Client: A tryptophan sits amid a largely hydrophobic strand of my target, a glycosyltransferase from the Bacillus cereus group, and my minibinder lies along that strand.

Target sequence: MITISLCMIVKNEEHTLDRCLQSVKGIPDEIIILDTGSIDRTKEIAKKWTNQVYNFKWIHDFSAARNEAFRHATMDYIFWLEMIF

Starting binder: KRRVVIGVRPTPPGGGVILTLSFNPDTTDDEDAEDLFQTTIDAISLVLRRNKDNPEELEEALAELAADFRANTPDFEAFIDPDALRSFMRLQQ

Consultant: That is target W80. The binder's first strand pairs with target residues 76 to 84, and its first helix lies against target S23, I27, F79 and L81. Every structure and effect here is computed by comparing predicted interfaces, and none is measured.

Client: Binder F23, in a loop, grazes target F85, and L58, in the second helix, rests on target Y77. Which way would F23->V + L58->S move binding?

Consultant: Sharply downward, by prediction. No reliable complex emerges. Serine may strip Y77 of hydrophobic cover, but either substitution could be responsible.

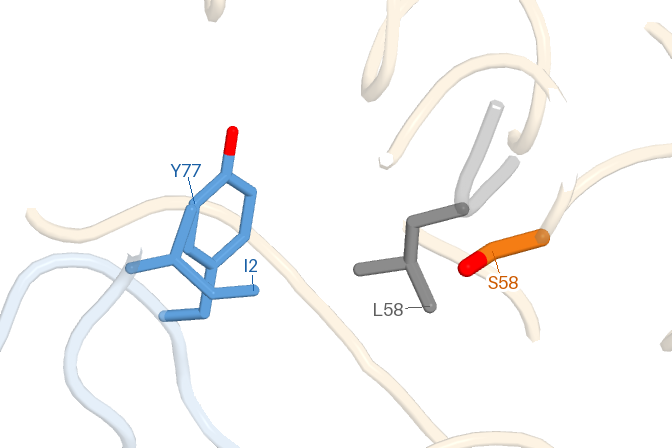
Binder L58->S near target I2 and Y77, with the old side chain gray, the new one orange and target residues blue. Dashes in these pictures mark polar contacts in a single prediction; the text counts only contacts that most of the models share.

Client: Binder R3 shares a backbone hydrogen bond with target I84, S45 in the first helix brushes target S23, V24 and I27, and E59 brushes target Y77. What does R3->E + S45->F + E59->L do to complex formation?

Consultant: It is predicted to be disfavoured. The binder's placement becomes uncertain, so contacts cannot identify a cause.

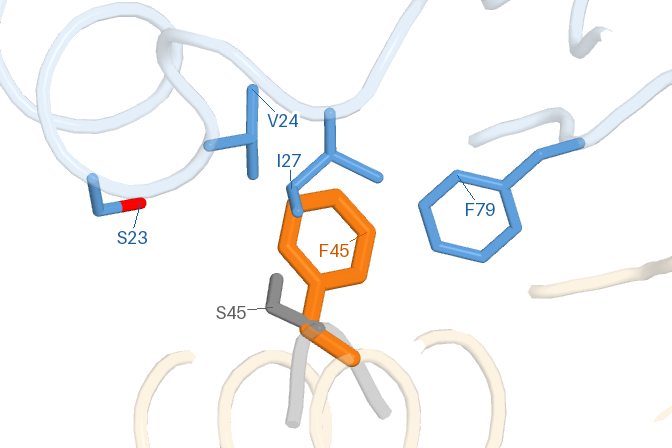
Binder S45->F beside target S23, V24, I27 and F79.

Client: Binder strand residues I6 and I18 contact target L81 and W80, respectively. Does I6->F + I18->V + S45->F leave affinity intact?

Consultant: Yes, predicted affinity holds. F45 meets target V24 and L81, V18 keeps W80, and F6 only skims its neighbours. Gains and losses may cancel, and the starting design remains the incumbent.

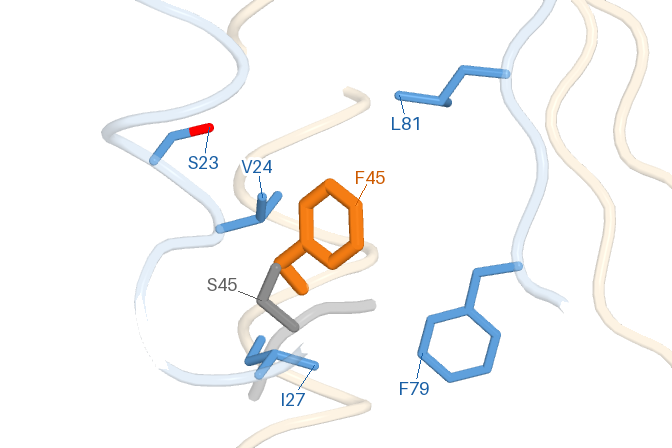
Binder S45->F among target S23, V24, I27, F79 and L81.

Client: Binder L48, in the first helix, nestles among target I4, I27 and F79. Where would L48->V take binding?

Consultant: Downward, in the prediction. Valine loses F79 and scarcely reaches the other two, so it is probably too short for this hydrophobic pocket.

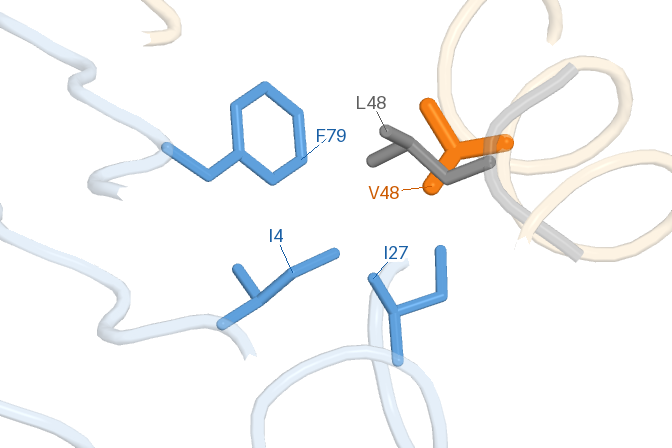
Binder L48->V facing target I4, I27 and F79.

Client: Binder V17 lightly touches target W80, while R49 lies against target I27 and hydrogen-bonds to the backbone of target K25. How does the complex fare with V17->Q + L48->Q + R49->K?

Consultant: Its formation is predicted to be strongly disfavoured, with no dependable arrangement. A polar amide in the leucine's pocket is a plausible cause, though not an isolated one.

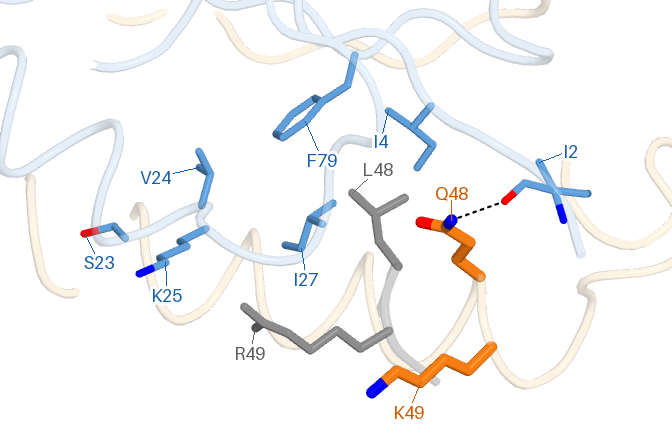
Binder L48->Q + R49->K near target I2, I4, S23, V24, K25, I27 and F79.

Client: Binder R9, in the first strand, lies across target F70, I78 and W80 and pairs with the I78 backbone. Is affinity preserved with R9->T?

Consultant: Predicted affinity actually increases, making this variant the incumbent. T9 keeps only the backbone bond, while binder P13 gains target F70 and binder L58 gains target I2. Threonine's preference for strands may help, but the contacts do not clearly explain the gain.

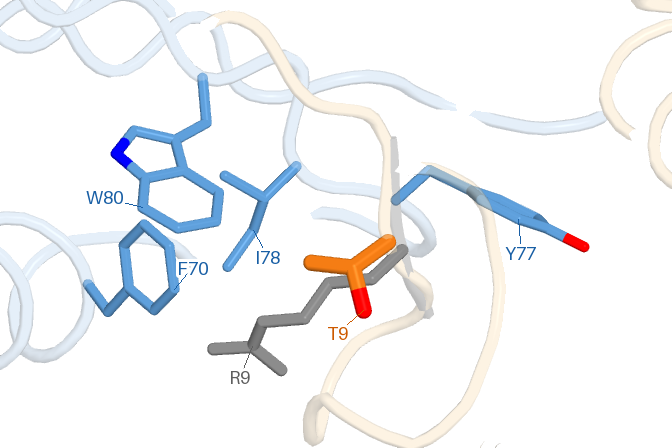
Binder R9->T beside target F70, Y77, I78 and W80.

Client: Binder V5 touches target W80 and E82 and pairs with the E82 backbone; E77 has no lasting target contact. Would V5->G + T9->M + E77->A shift binding?

Consultant: Predicted binding stays put, and so does the incumbent. Both strand positions keep their backbone bonds, which may matter most here. M9 adds packing against target F70 and I78, while G5 gives up its own.

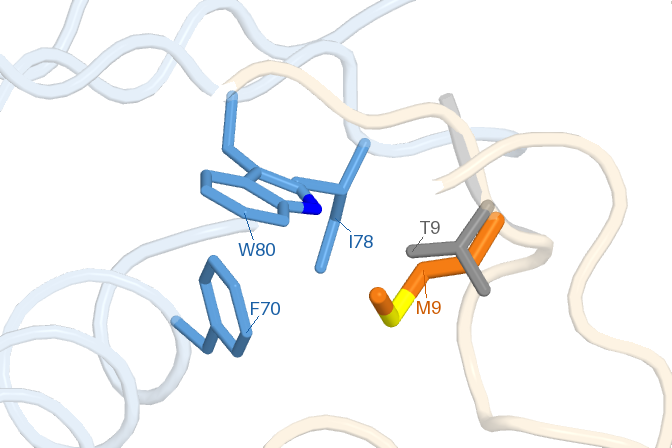
Binder T9->M near target F70, I78 and W80.

Client: In the incumbent, binder E59 packs against and hydrogen-bonds to target Y77, I18 meets W80, and L48 fills its pocket. What is the forecast for I18->L + L48->F + E59->Q?

Consultant: Complex formation is predicted to be disfavoured. L18 and F48 keep the same partners, but Q59 loses the hydrogen bond, and binder R49 loses its bonds to the target backbone. The larger ring may displace the helix, though the effects cannot be separated.

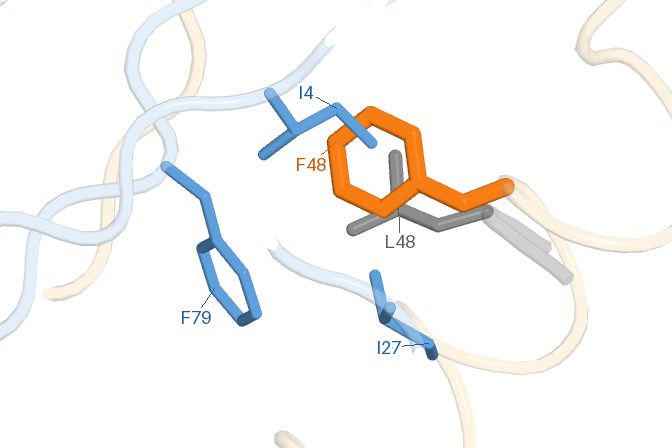
Binder L48->F against target I4, I27 and F79.

Client: Binder I41, in the first helix, leans on target L81. Does affinity survive I41->M?

Consultant: No, predicted affinity drops. Methionine reaches target F79 as well as L81, but binder E59 loses its packing against target Y77. Isoleucine's compact, branched shape may simply fit better.

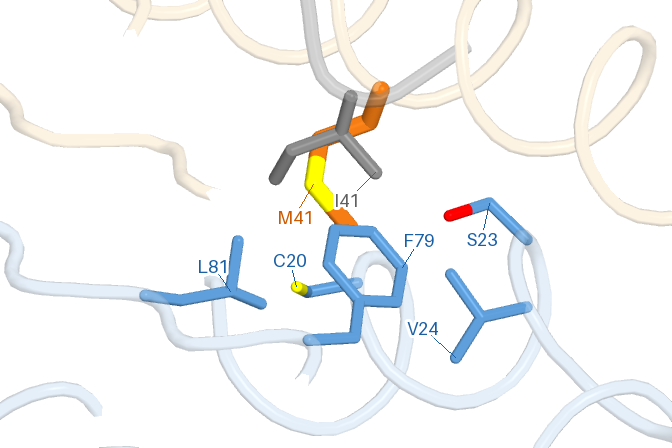
Binder I41->M among target C20, S23, V24, F79 and L81.

Client: At opposite ends of the first strand, binder V4 touches target F85 and P10 touches target Y77. In what direction would V4->Y + P10->R move binding?

Consultant: Upward, by prediction, and both enter the incumbent. Y4 settles on target M83, R10 keeps Y77, and binder T9 now meets target F70 and I78. A broader ring or a backbone freed of proline could seat the strand better; neither is tried alone.

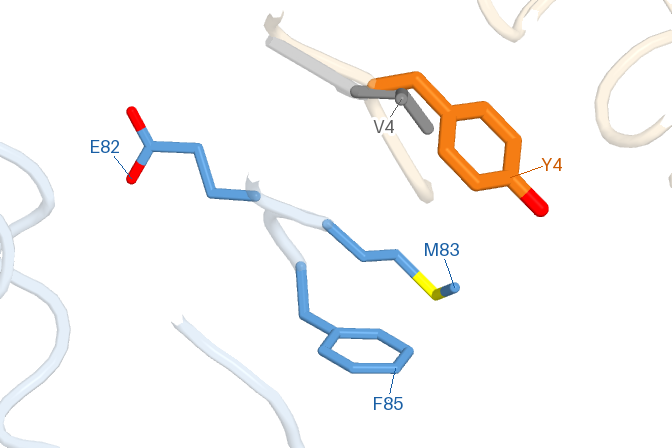
Binder V4->Y beside target E82, M83 and F85.

Client: Binder V5 and T20 both touch target W80, and F88 has no persistent target partner. How would V5->K + T20->V + F88->Q affect complex formation?

Consultant: It is predicted to be unaffected, so the incumbent stands. Both W80 contacts persist. K5 lies near target E82 but also R66, so attraction and repulsion may offset each other.

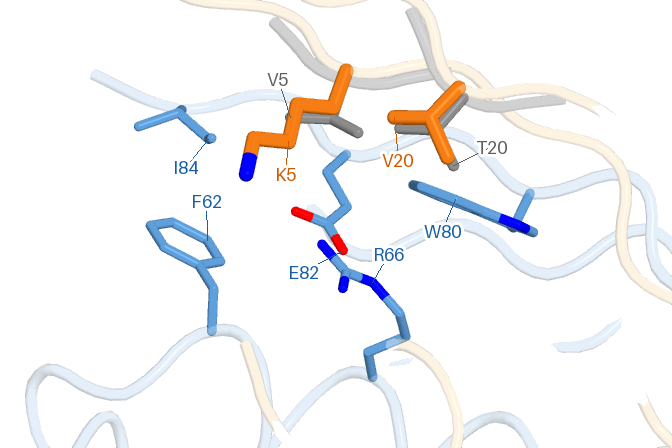
Binder V5->K + T20->V near target F62, R66, W80, E82 and I84.

Client: Binder R86, in the third helix, makes no regular target contact. Is affinity intact after R86->D?

Consultant: Yes, as modelled, and the incumbent is unchanged. Aspartate makes no contact either, which probably explains why reversing the charge matters so little.

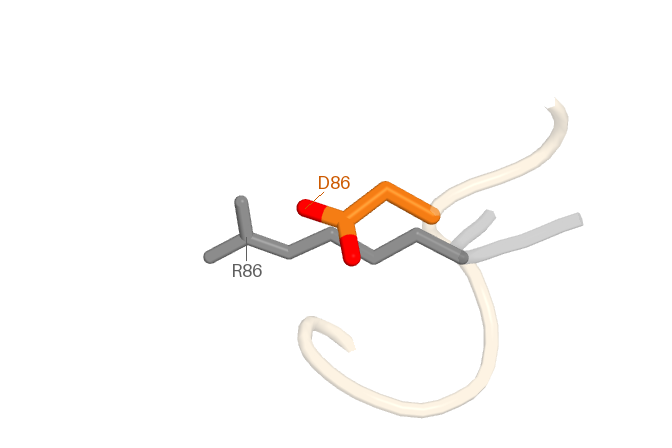
Binder R86->D, with no target residue near enough to show.

Client: Binder loop residue K52 touches target M1 and I2, pairs with the I2 backbone and forms a salt bridge with target D29. Binder L91 and Q92 lack steady contacts. Where does K52->R + L91->R + Q92->N send binding?

Consultant: Upward, in the prediction, giving a new incumbent. R52 keeps the salt bridge and backbone pairing, reaches target I4, and hydrogen-bonds to the backbones of target I2 and I27. Arginine's extra donors are the likeliest cause, since R91 and N92 stay off the interface, though it is not isolated.

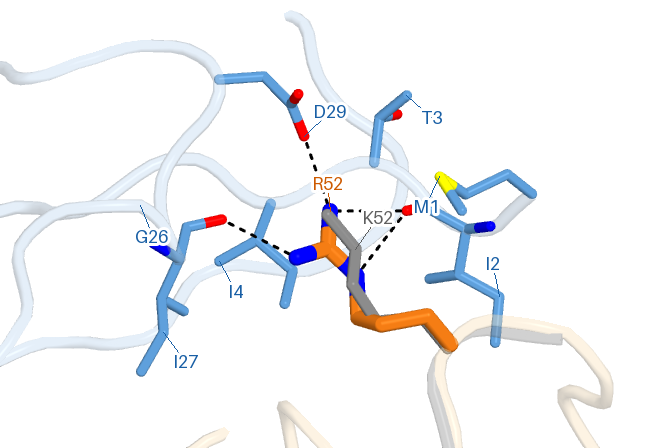
Binder K52->R among target M1, I2, T3, I4, G26, I27 and D29.

Client: Binder R2 now forms a salt bridge with target E13 and touches F85, while R3 contacts target F62 and pairs with I84. What is expected of R2->S + R3->N?

Consultant: Complex formation is predicted to be disfavoured. S2 merely grazes target I84, and N3 holds no stable contact, suggesting that this end of the strand frays.

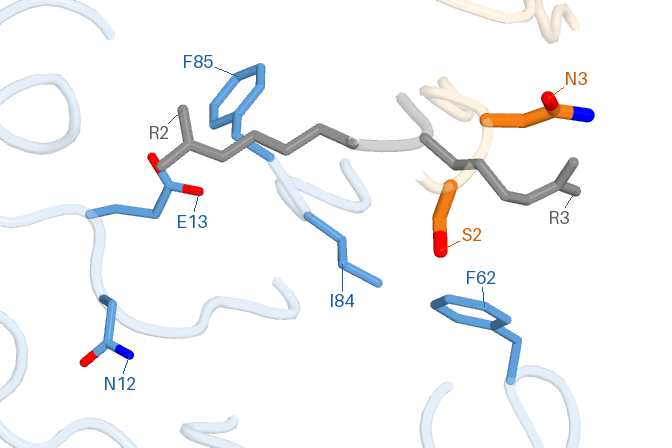
Binder R2->S + R3->N near target N12, E13, F62, I84 and F85.

Client: In the first helix, binder E34 brushes target T16, and I41 still rests on L81. Does E34->R + I41->Q maintain affinity?

Consultant: No, predicted affinity falls. R34 still only brushes T16, while Q41 touches target V24 and L81 and hydrogen-bonds to S23 and the C20 backbone. Those bonds may not repay burying an amide, though R34 could contribute.

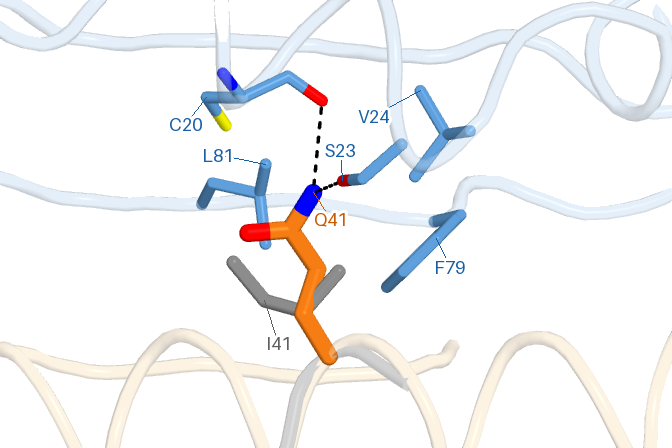
Binder I41->Q among target C20, S23, V24, F79 and L81.

Client: Binder R2 and E34 have those same contacts, and loop residue P74 has none that last. Which way does binding go with R2->N + E34->M + P74->V?

Consultant: Neither way, by prediction, so the incumbent stays. N2 loses the salt bridge but keeps target F85, and M34 meets target T16 and M83. The bridge may be dispensable, or the new packing may compensate.

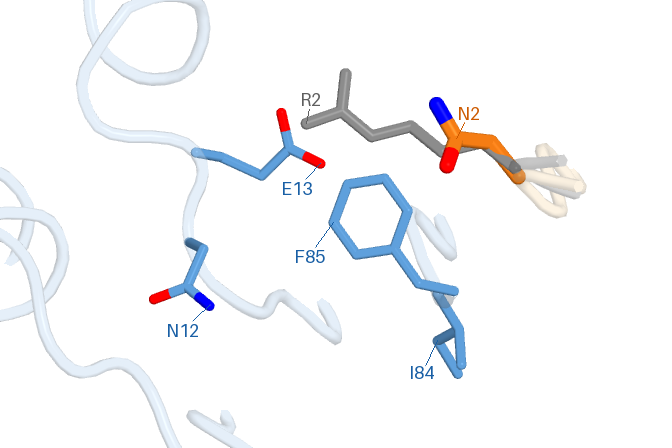
Binder R2->N beside target N12, E13, I84 and F85.

Client: Binder V5 lies against target W80 and E82, and T9 against F70 and I78. What would V5->A + T9->Q mean for the complex?

Consultant: Its formation is predicted to be unaffected, and neither is kept. A5 retains both partners, Q9 retains F70, and both backbone bonds survive. Threonine therefore seems not to be uniquely suited to position 9.

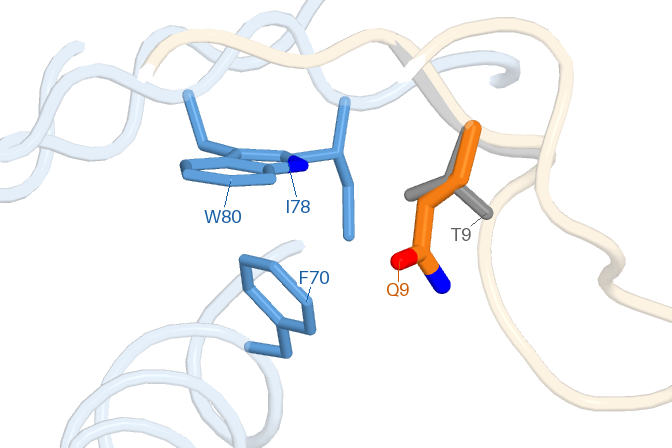
Binder T9->Q near target F70, I78 and W80.

Client: Does R2->P alone, replacing the binder's partner for target E13 and F85, leave affinity intact?

Consultant: Yes, predicted affinity is intact, and the incumbent stands. Proline keeps F85 without the salt bridge, so the bridge appears dispensable. The earlier decline may instead reflect losing F85 or the contacts of binder R3.

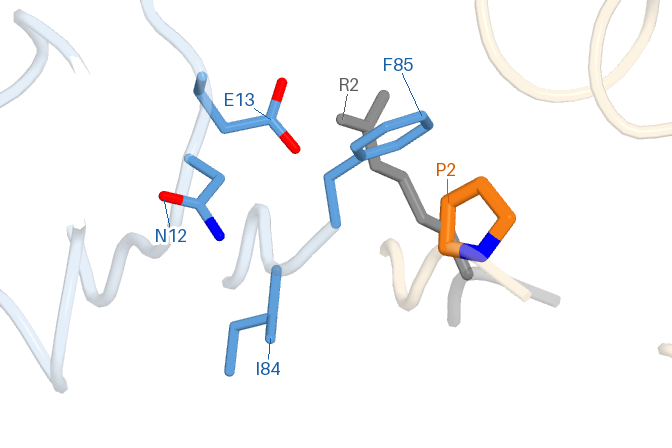
Binder R2->P beside target N12, E13, I84 and F85.

Client: Would V5->A by itself, trimming the binder side chain against target W80 and E82, move binding?

Consultant: It stays put in the prediction, and the incumbent keeps valine. Alanine preserves both contacts and the backbone bond, suggesting that bulk adds little here.

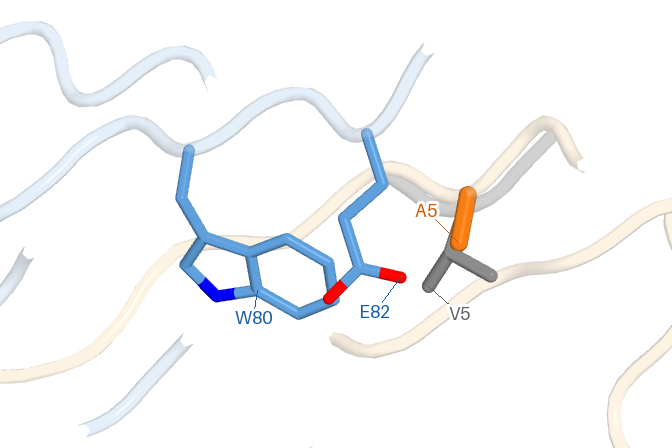
Binder V5->A against target W80 and E82.

Client: Which design comes out best, and what does this target want?

Consultant: The incumbent carrying V4->Y + R9->T + P10->R + K52->R + L91->R + Q92->N. It is predicted to bind far better than the start, with a confidently modelled interface.

Best binder: KRRYVIGVTRTPPGGGVILTLSFNPDTTDDEDAEDLFQTTIDAISLVLRRNRDNPEELEEALAELAADFRANTPDFEAFIDPDALRSFMRRNQ

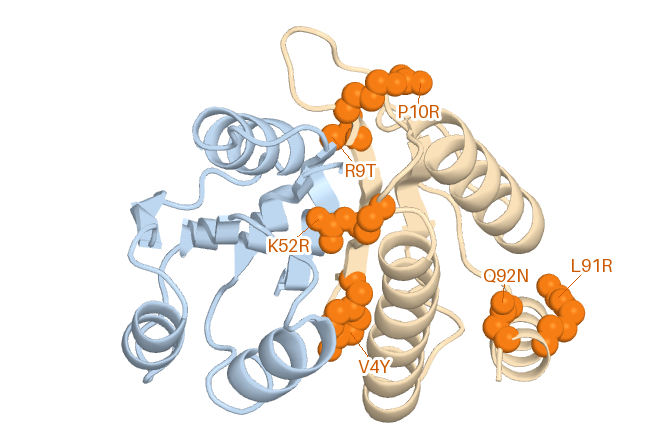
The whole final complex, with the target pale blue, the binder pale orange and side chains that differ from the start as orange spheres.

Consultant: The predictions favour a binder strand whose backbone pairs with target D76, I78, W80, E82 and I84. Along it, binder position 5 tolerates varied side chains, position 9 does better with threonine than arginine and seems to accept methionine or glutamine, and Y4 with R10 is favoured as a pair. Position 2 needs no charge, but its contact with target F85 and the pairing of binder R3 look worth preserving.

On the helical side, they favour close-fitting aliphatic residues: binder I41 against target L81, and L48 among target I4, I27 and F79. Beside these, they favour arginine at binder position 52, bridging to target D29 and the nearby backbone, and suggest keeping binder L58 and E59 at target Y77. They weigh against shortening L48 or lengthening I41 and, less certainly, against an aromatic at 48 or a polar residue at either position, even one that adds hydrogen bonds.